# Shaping a nanobody against an AlpA family regulator

The target is an AlpA family transcriptional regulator from Simplicispira suum, possibly a single domain of it. Every structure and binding effect here comes from computation rather than measurement.

Target sequence: MKSHPPEPPSRPITSFPPGALVRTSDICRDPRRGYAGILPIDRSTWHRWVKSGKAPAGRCLAGTSTRVWEIEVVRSLGTMQ

Starting nanobody: EVQLVESGGGLVQAGGSLRLSCAASGRTSSIYSIGWFRQAPGKERTFVARIIFSIDYTYYADSVKGRFTISRDNAKNTVYLQMNSLKPEDTAIYYCAALVGPSFSDEFDYWGQGTQVTVSS

Modelled complex:
């Protein structure tokens, strides 16, 4: 199947203002959906980082099972040298 | 070429306090983050606390929240772990570890030698 020009990511990174809360689906790349992610890592890597303390555990939004992180913290984990 | 040296460990009664220090030397301006980990006898090393320098952000393992505080002194290239309300379960060798650049692996770049903390009941 020939697709059109690449679709934009489902949520562009520039749509995350200061203080934004982001989910694992926002954080992680997803090549099947053409999404680059805030970090260039997949969900399994993110989960290992949370378990090991390389990333904070996040918190659940009240009354939901949705776990979120502050955008500034997530960006800080991907600082390039 | 970063070296980390922990100090401040010792023997303390339950309910007491200790402050651990992690002194960094070498290319300290490249350090992005320092974390504390601990390893009890016969157990895996586990996360305790971390500070991310660029955003001055700290976070903790659930088992130490409200009792331990991580902080830093930029002038001395030193990160501290203030440990209050100590319990026998906190007995372990405590290590500090540093990240100096982007790392998508599960490992920290540099580790100290460890300092023993023993909490008697």
């Amino acid at each position: 199947m020939k697709s059109h020009p690449p679709e934009p990511p489902s949520r562009p990174i520039t749509s995350f203002p200061p203080g934004a809360l982001v989910r694992t689906s926002d954080i992680c790349r997803d090549p099947r959906r053409g999404y680059a992610g805030i970090l260039p890592i997949d969900r399994s890597t993110w989960h290992r980082w949370v378990k090991s303390g390389k990333a904070p555990a996040g918190r659940c939004l009240a009354g939901t099972s949705t776990r979120v992180w502050e955008i500034e913290v997530v960006r800080s984990l991907g600082t390039m040298q | 070429e970063v070296q980390l040296v922990e100090s401040g460990g010792g023997l303390v009664q339950a309910g007491g306090s200790l402050r651990l220090s992690c002194a960094a030397s070498g290319r300290t301006s490249s350090i992005y983050s320092i974390g504390w980990f601990r390893q009890a006898p016969g157990k895996e090393r586990t996360f305790v606390a971390r500070i991310i320098f660029s955003i001055d952000y700290t976070y903790y393992a659930d088992s130490v929240k409200g009792r331990f505080t991580i902080s830093r002194d930029n002038a001395k290239n030193t990160v501290y772990l203030q440990m209050n309300s100590l319990k026998p379960e906190d007995t372990a060798i405590y290590y500090c570890a540093a990240l100096v650049g982007p790392s998508f692996s599960d490992e920290f770049d540099y580790w100290g030698q460890g300092t023993q903390v023993t909490v008697s009941s």

The site combines helical residues of the target, including R48, W49, V73 and S76, with loop residues around P40, G53 to P56, and G78 onward. Numbering is sequential along each chain, rather than by an antibody scheme. Substitutions are always in the binder, and the starting nanobody is the first lead.

## Candidate 1

Problem: In CDR3, are P to L at position 102, F to D at position 104 and D to Q at position 106 together a downgrade from the current lead?

Solution: Yes, a large predicted downgrade. In the lead, P102 rests on target T79 and M80, F104 on target P40, I41, W49 and G78, and D106 forms a salt bridge with target R48 and a hydrogen bond with target W49. The candidate has no reliable pose, perhaps because both the ring and the charge pairing are removed.

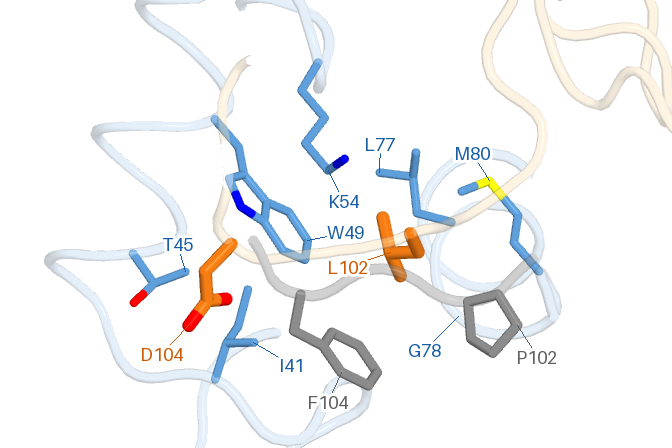
P to L at position 102 and F to D at position 104 near target I41, W49 and M80, with old side chains gray, new ones orange and target residues blue. Throughout, dashed lines are the polar contacts of just the one model drawn; the text follows the consensus of the predictions, so the two can differ.

## Candidate 2

Problem: Do I to L at position 52, Y to N at position 59 and S to A at position 103 help or hinder?

Solution: They are predicted to hinder greatly. In CDR2, I52 meets target S76, while Y59 covers target G53, A55 and P56 and hydrogen bonds to that loop's backbone. Binder S103 bonds to target K54. No clear pose survives, and the shorter asparagine is one plausible cause.

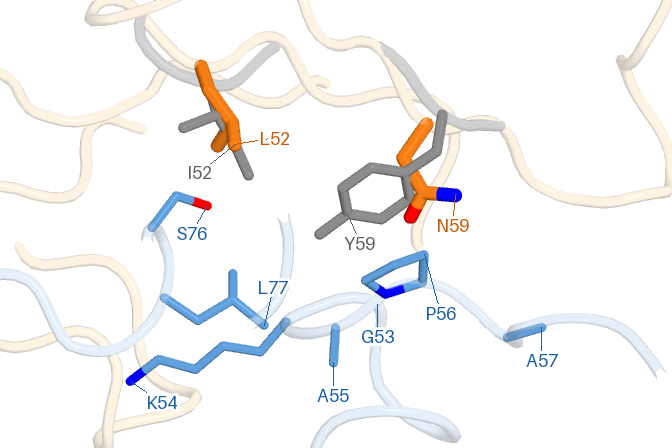
Y to N at position 59 and I to L at position 52, overlaid on the earlier pose near target G53, P56 and S76.

## Candidate 3

Problem: Do L to M at position 99 and F to H at position 104 compromise binding?

Solution: Yes, predicted binding suffers badly. Binder L99 only grazes target K54, so suspicion falls on histidine, smaller and more polar than the ring it replaces. The candidate's placement is uncertain.

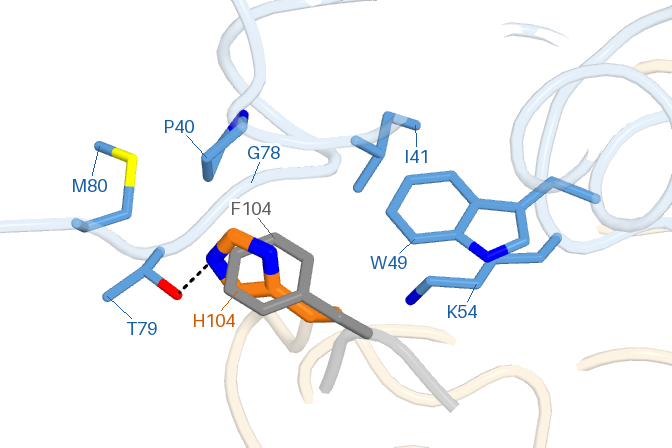
F to H at position 104 near target P40, I41 and W49.

## Candidate 4

Problem: Would F to R at position 104 bind less well than the current lead?

Solution: Yes, less well in the prediction, with no dependable pose. This lone substitution suggests that a flexible, charged chain suits the nonpolar patch at target P40, I41 and W49 poorly.

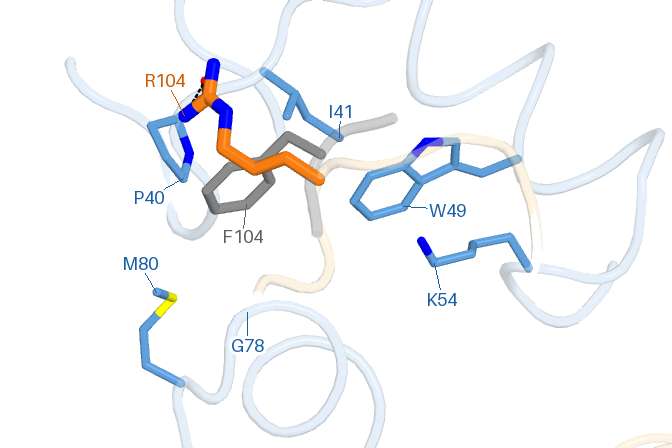
F to R at position 104 near target P40, I41 and W49.

## Candidate 5

Problem: How would binding shift with L to V at position 99, P to G at position 102 and F to Y at position 104?

Solution: It is predicted to strengthen, and this becomes the current lead. Y104 keeps a ring against target P40, W49 and G78 and adds a hydrogen bond to the G78 backbone. V99 and G102 make little contact, while binder E107 and F108 now engage target K54. The hydroxyl may help, as may a more flexible CDR3, but their shares cannot be separated.

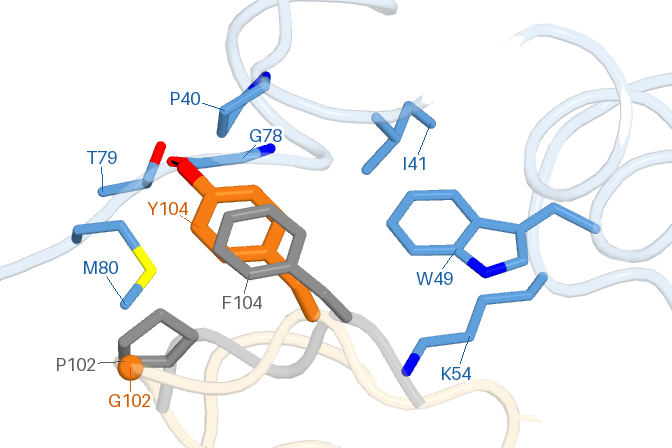
F to Y at position 104 and P to G at position 102 near target W49, G78 and M80.

## Candidate 6

Problem: Should Y to F at position 32, Y to S at position 59 and G to I at position 102 count as a downgrade?

Solution: Yes, a steep one in the model, leaving no credible pose. Binder Y32 and G102 have little contact to lose, whereas serine probably cannot cover target G53, A55 and P56 as Y59 does.

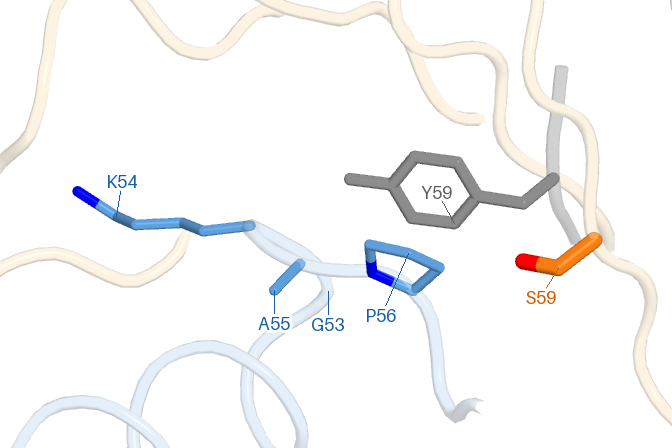
Y to S at position 59 near target G53, A55 and P56.

## Candidate 7

Problem: What is the verdict on Y to F at position 32, I to M at position 55 and G to V at position 102?

Solution: A predicted hindrance. F32 gains target S76 and L77, and V102 gains target G78 to M80. However, M55 trades target V73 for E72, and binder Y57 leaves target P56. The gains may come at the expense of how CDR2 sits.

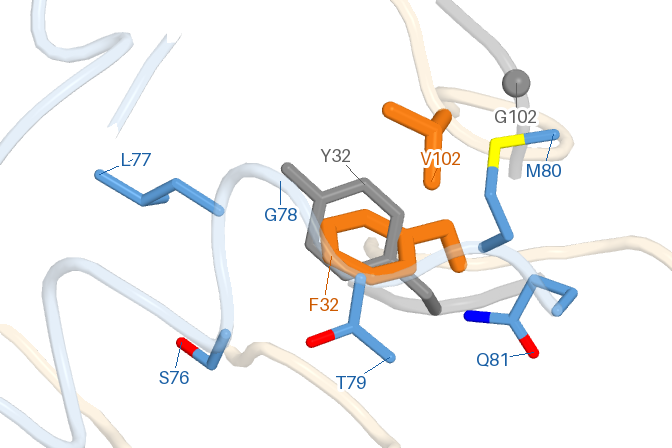
Y to F at position 32 and G to V at position 102 near target S76 to Q81.

## Candidate 8

Problem: Is binding compromised by F to Y at position 53 and S to R at position 54?

Solution: No, it is predicted to strengthen, and both CDR2 substitutions join the lead. Neither residue at position 53 holds a steady contact. R54 brushes target R75 as well as S76, and binder Y32 settles on target T79. These small differences do not clearly explain the gain.

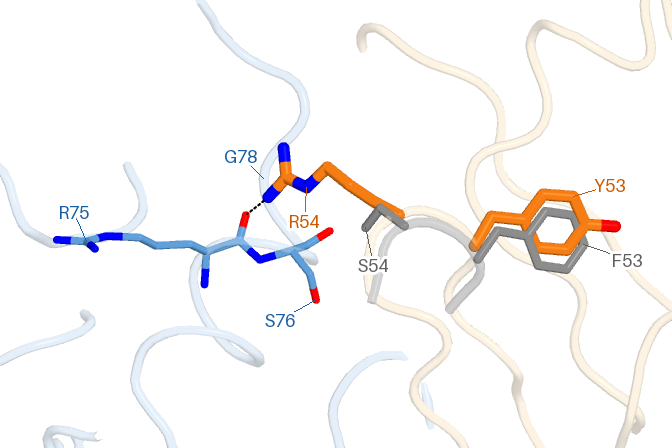
S to R at position 54 and F to Y at position 53 near target R75 and S76.

## Candidate 9

Problem: Would Y to D at position 57 bind less well than the current lead?

Solution: Yes, far less well by prediction, without a convincing pose. Binder Y57 lies against target P56 and V73, nonpolar side chains that a short, charged aspartate is unlikely to cover.

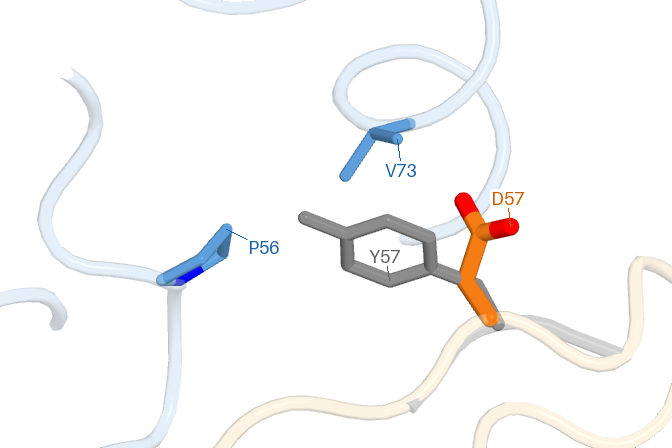
Y to D at position 57, overlaid on the earlier pose near target P56 and V73.

## Candidate 10

Problem: How would binding respond to Y to F at position 104 and D to Y at position 106?

Solution: It is expected to weaken sharply, and no firm pose emerges. Phenylalanine at position 104 gives a pose in the starting design, so the likelier cause is losing the aspartate's bonds to target R48 and W49.

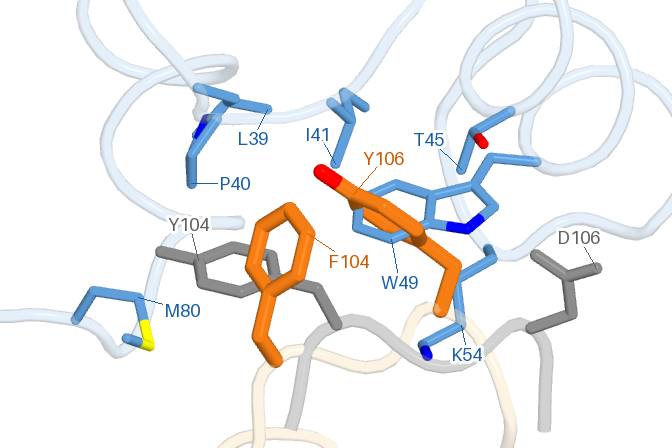
Y to F at position 104 and D to Y at position 106, overlaid on the earlier pose near target I41, W49 and K54.

## Candidate 11

Problem: Are R to Y at position 50 and I to V at position 52 a downgrade?

Solution: Yes, a major computed downgrade, with the pose unresolved. Binder I52 only skims target S76 and L77, but R50 hydrogen bonds to the backbone of target K54, which tyrosine may be unable to match.

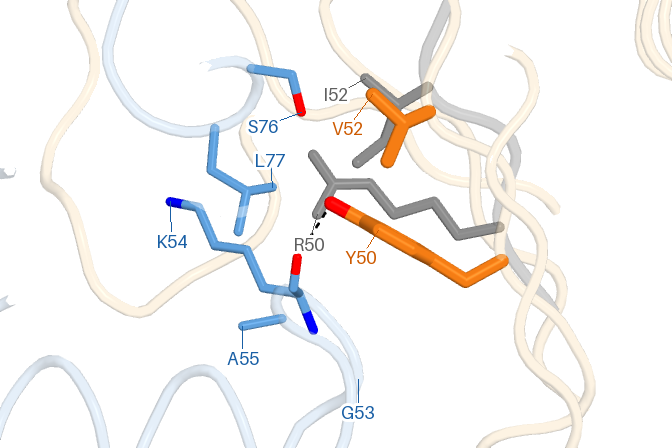
R to Y at position 50 and I to V at position 52 near target K54, S76 and L77.

## Candidate 12

Problem: Are Y to E at position 59 and G to H at position 102 a help or a hindrance?

Solution: A severe hindrance, the model predicts. E59 gives up target G53 and A55 and bonds to target A57, while H102 bonds to the backbone of target L77 and G78. Binder F47 loses target G53, and R50 switches from target K54 to G53. The new bonds apparently cannot compensate for the rearranged interface.

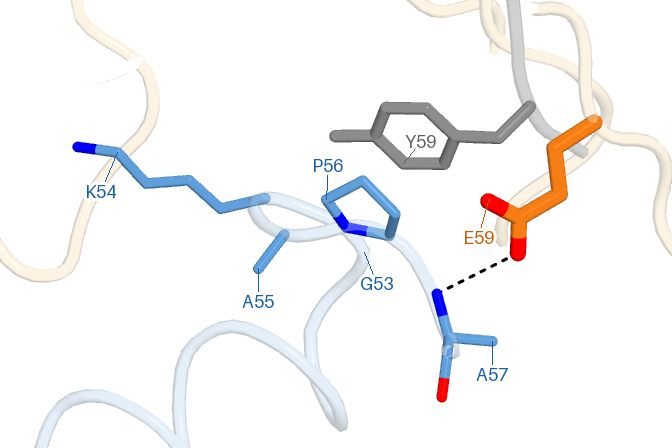
Y to E at position 59 near target G53 to A57.

## Candidate 13

Problem: Do I to S at position 55 and S to T at position 103 compromise binding?

Solution: Yes, heavily in the prediction, and no trustworthy pose remains. Binder S103 has only a glancing contact with target T79, so the greater loss is probably the nonpolar bulk of I55 against target V73 and S76.

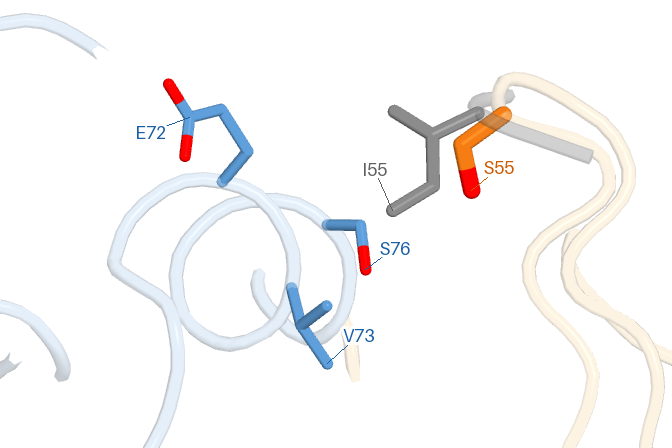
I to S at position 55, overlaid on the earlier pose near target V73 and S76.

## Candidate 14

Problem: Would R to N at position 54, Y to L at position 104 and S to Y at position 105 bind less well?

Solution: Yes, predicted binding is much poorer, with no settled pose. R54 is peripheral, but leucine removes the ring beside target W49, and a bulky Y105 may disturb that position's backbone bond to target K54.

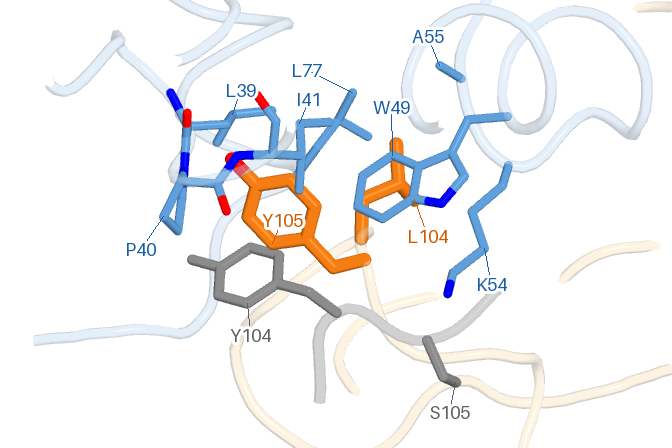
Y to L at position 104 and S to Y at position 105, overlaid on the earlier pose near target P40, W49 and K54.

## Candidate 15

Problem: What would R to S at position 54 and D to G at position 106 do to binding?

Solution: It is predicted to weaken greatly, and the pose becomes unreliable. Earlier leads tolerate serine at position 54, which points toward glycine, with no side chain to engage target R48 or W49.

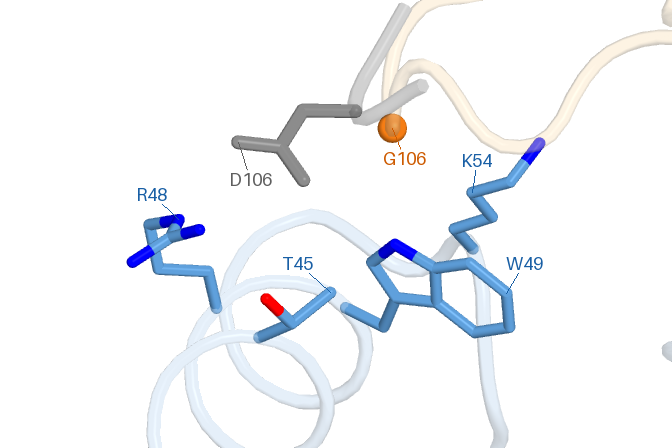
D to G at position 106 near target R48 and W49.

## Candidate 16

Problem: Is Y to R at position 32 a downgrade from the current lead?

Solution: No, a predicted upgrade, and it is carried forward. In CDR1, Y32 rests only on target T79. Arginine keeps that contact, reaches target Q81 and hydrogen bonds to the backbone of target G78. Its length and hydrogen bond donors seem well matched to the target's tail.

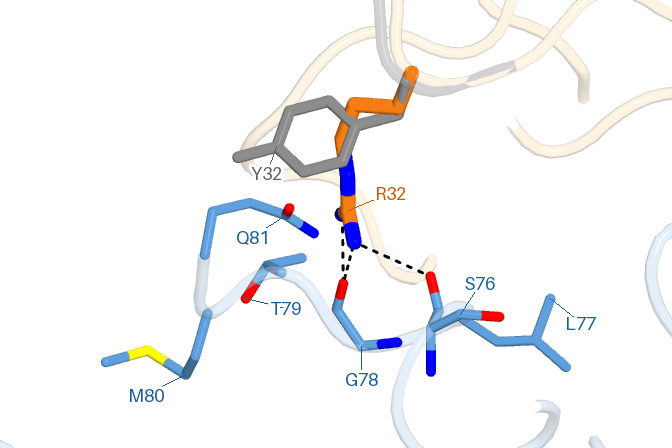
Y to R at position 32 near target G78, T79 and Q81.

## Candidate 17

Problem: Do R to S at position 54, Y to W at position 59 and S to Q at position 103 help or hinder?

Solution: They hinder markedly in the model. S54 and Q103 make only light contact, while W59 adds a bond to the backbone of target A55. Yet binder I55 loses target S76, and Y104 loses target I41 and W49, suggesting that the larger side chains unseat other parts of the interface.

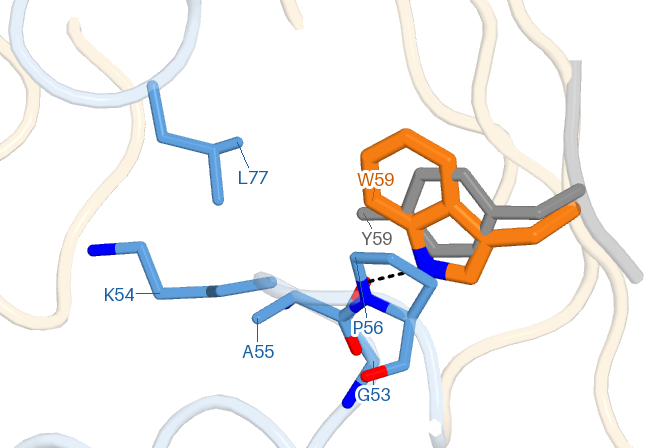
Y to W at position 59 near target G53 to P56.

## Candidate 18

Problem: Is binding compromised by R to D at position 50, G to Y at position 102 and D to S at position 106?

Solution: Yes, predicted binding falls steeply, with no assured pose. The side chains that bond to target K54, R48 and W49 are replaced, and tyrosine may crowd the space beside target T79. Any of these could contribute.

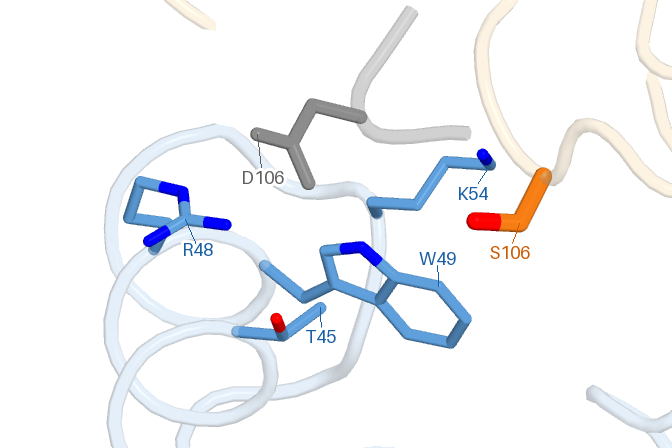
D to S at position 106, overlaid on the earlier pose near target R48 and W49.

## Candidate 19

Problem: Would R to V at position 32 and D to E at position 106 bind less well than the current lead?

Solution: Yes, far less well, as modelled. V32 keeps target T79 but loses G78 and Q81. E106 retains the salt bridge to target R48 but not the bond to W49, and binder Y104 leaves target G78. Preserving the charge at position 106 does not rescue this pair.

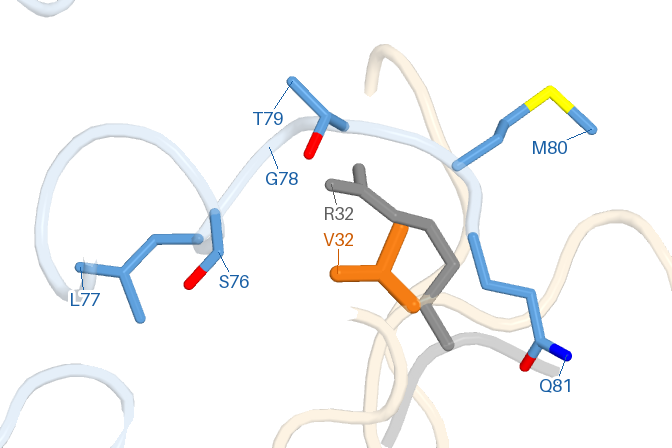
R to V at position 32 near target G78, T79 and Q81.

## What the predictions favor

Candidate 16, which retains the substitutions of candidates 5 and 8, is the best overall. It is predicted to bind far better than the start, with a confidently modelled interface.

Final nanobody: EVQLVESGGGLVQAGGSLRLSCAASGRTSSIRSIGWFRQAPGKERTFVARIIYRIDYTYYADSVKGRFTISRDNAKNTVYLQMNSLKPEDTAIYYCAAVVGGSYSDEFDYWGQGTQVTVSS

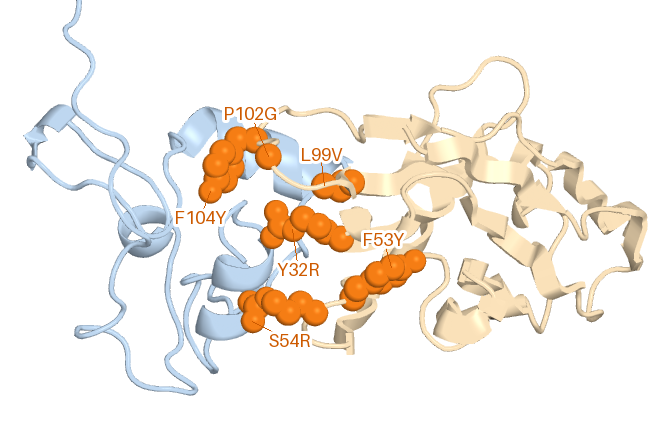
The whole final complex, with the target pale blue, the binder pale orange and side chains that differ from the start as orange spheres.

The predictions favor an aromatic ring at binder position 104, against target P40, I41 and W49, with tyrosine also able to bond to the target's tail. They favor aspartate at position 106 for target R48 and W49, and arginine at position 32 for target G78 to Q81.

Across the target's G53 to P56 loop and V73, they favor nonpolar cover from binder F47, I55, Y57 and Y59. Target K54 is held by binder R50, F108 and the backbone of S105 and E107.

Charged replacements at positions 57 and 104 are disfavored even alone. Evidence from combined substitutions also cautions against replacing R50, I55, Y59 or D106, or adding bulk at position 102. New contacts appear to be of little use when they displace the existing ones.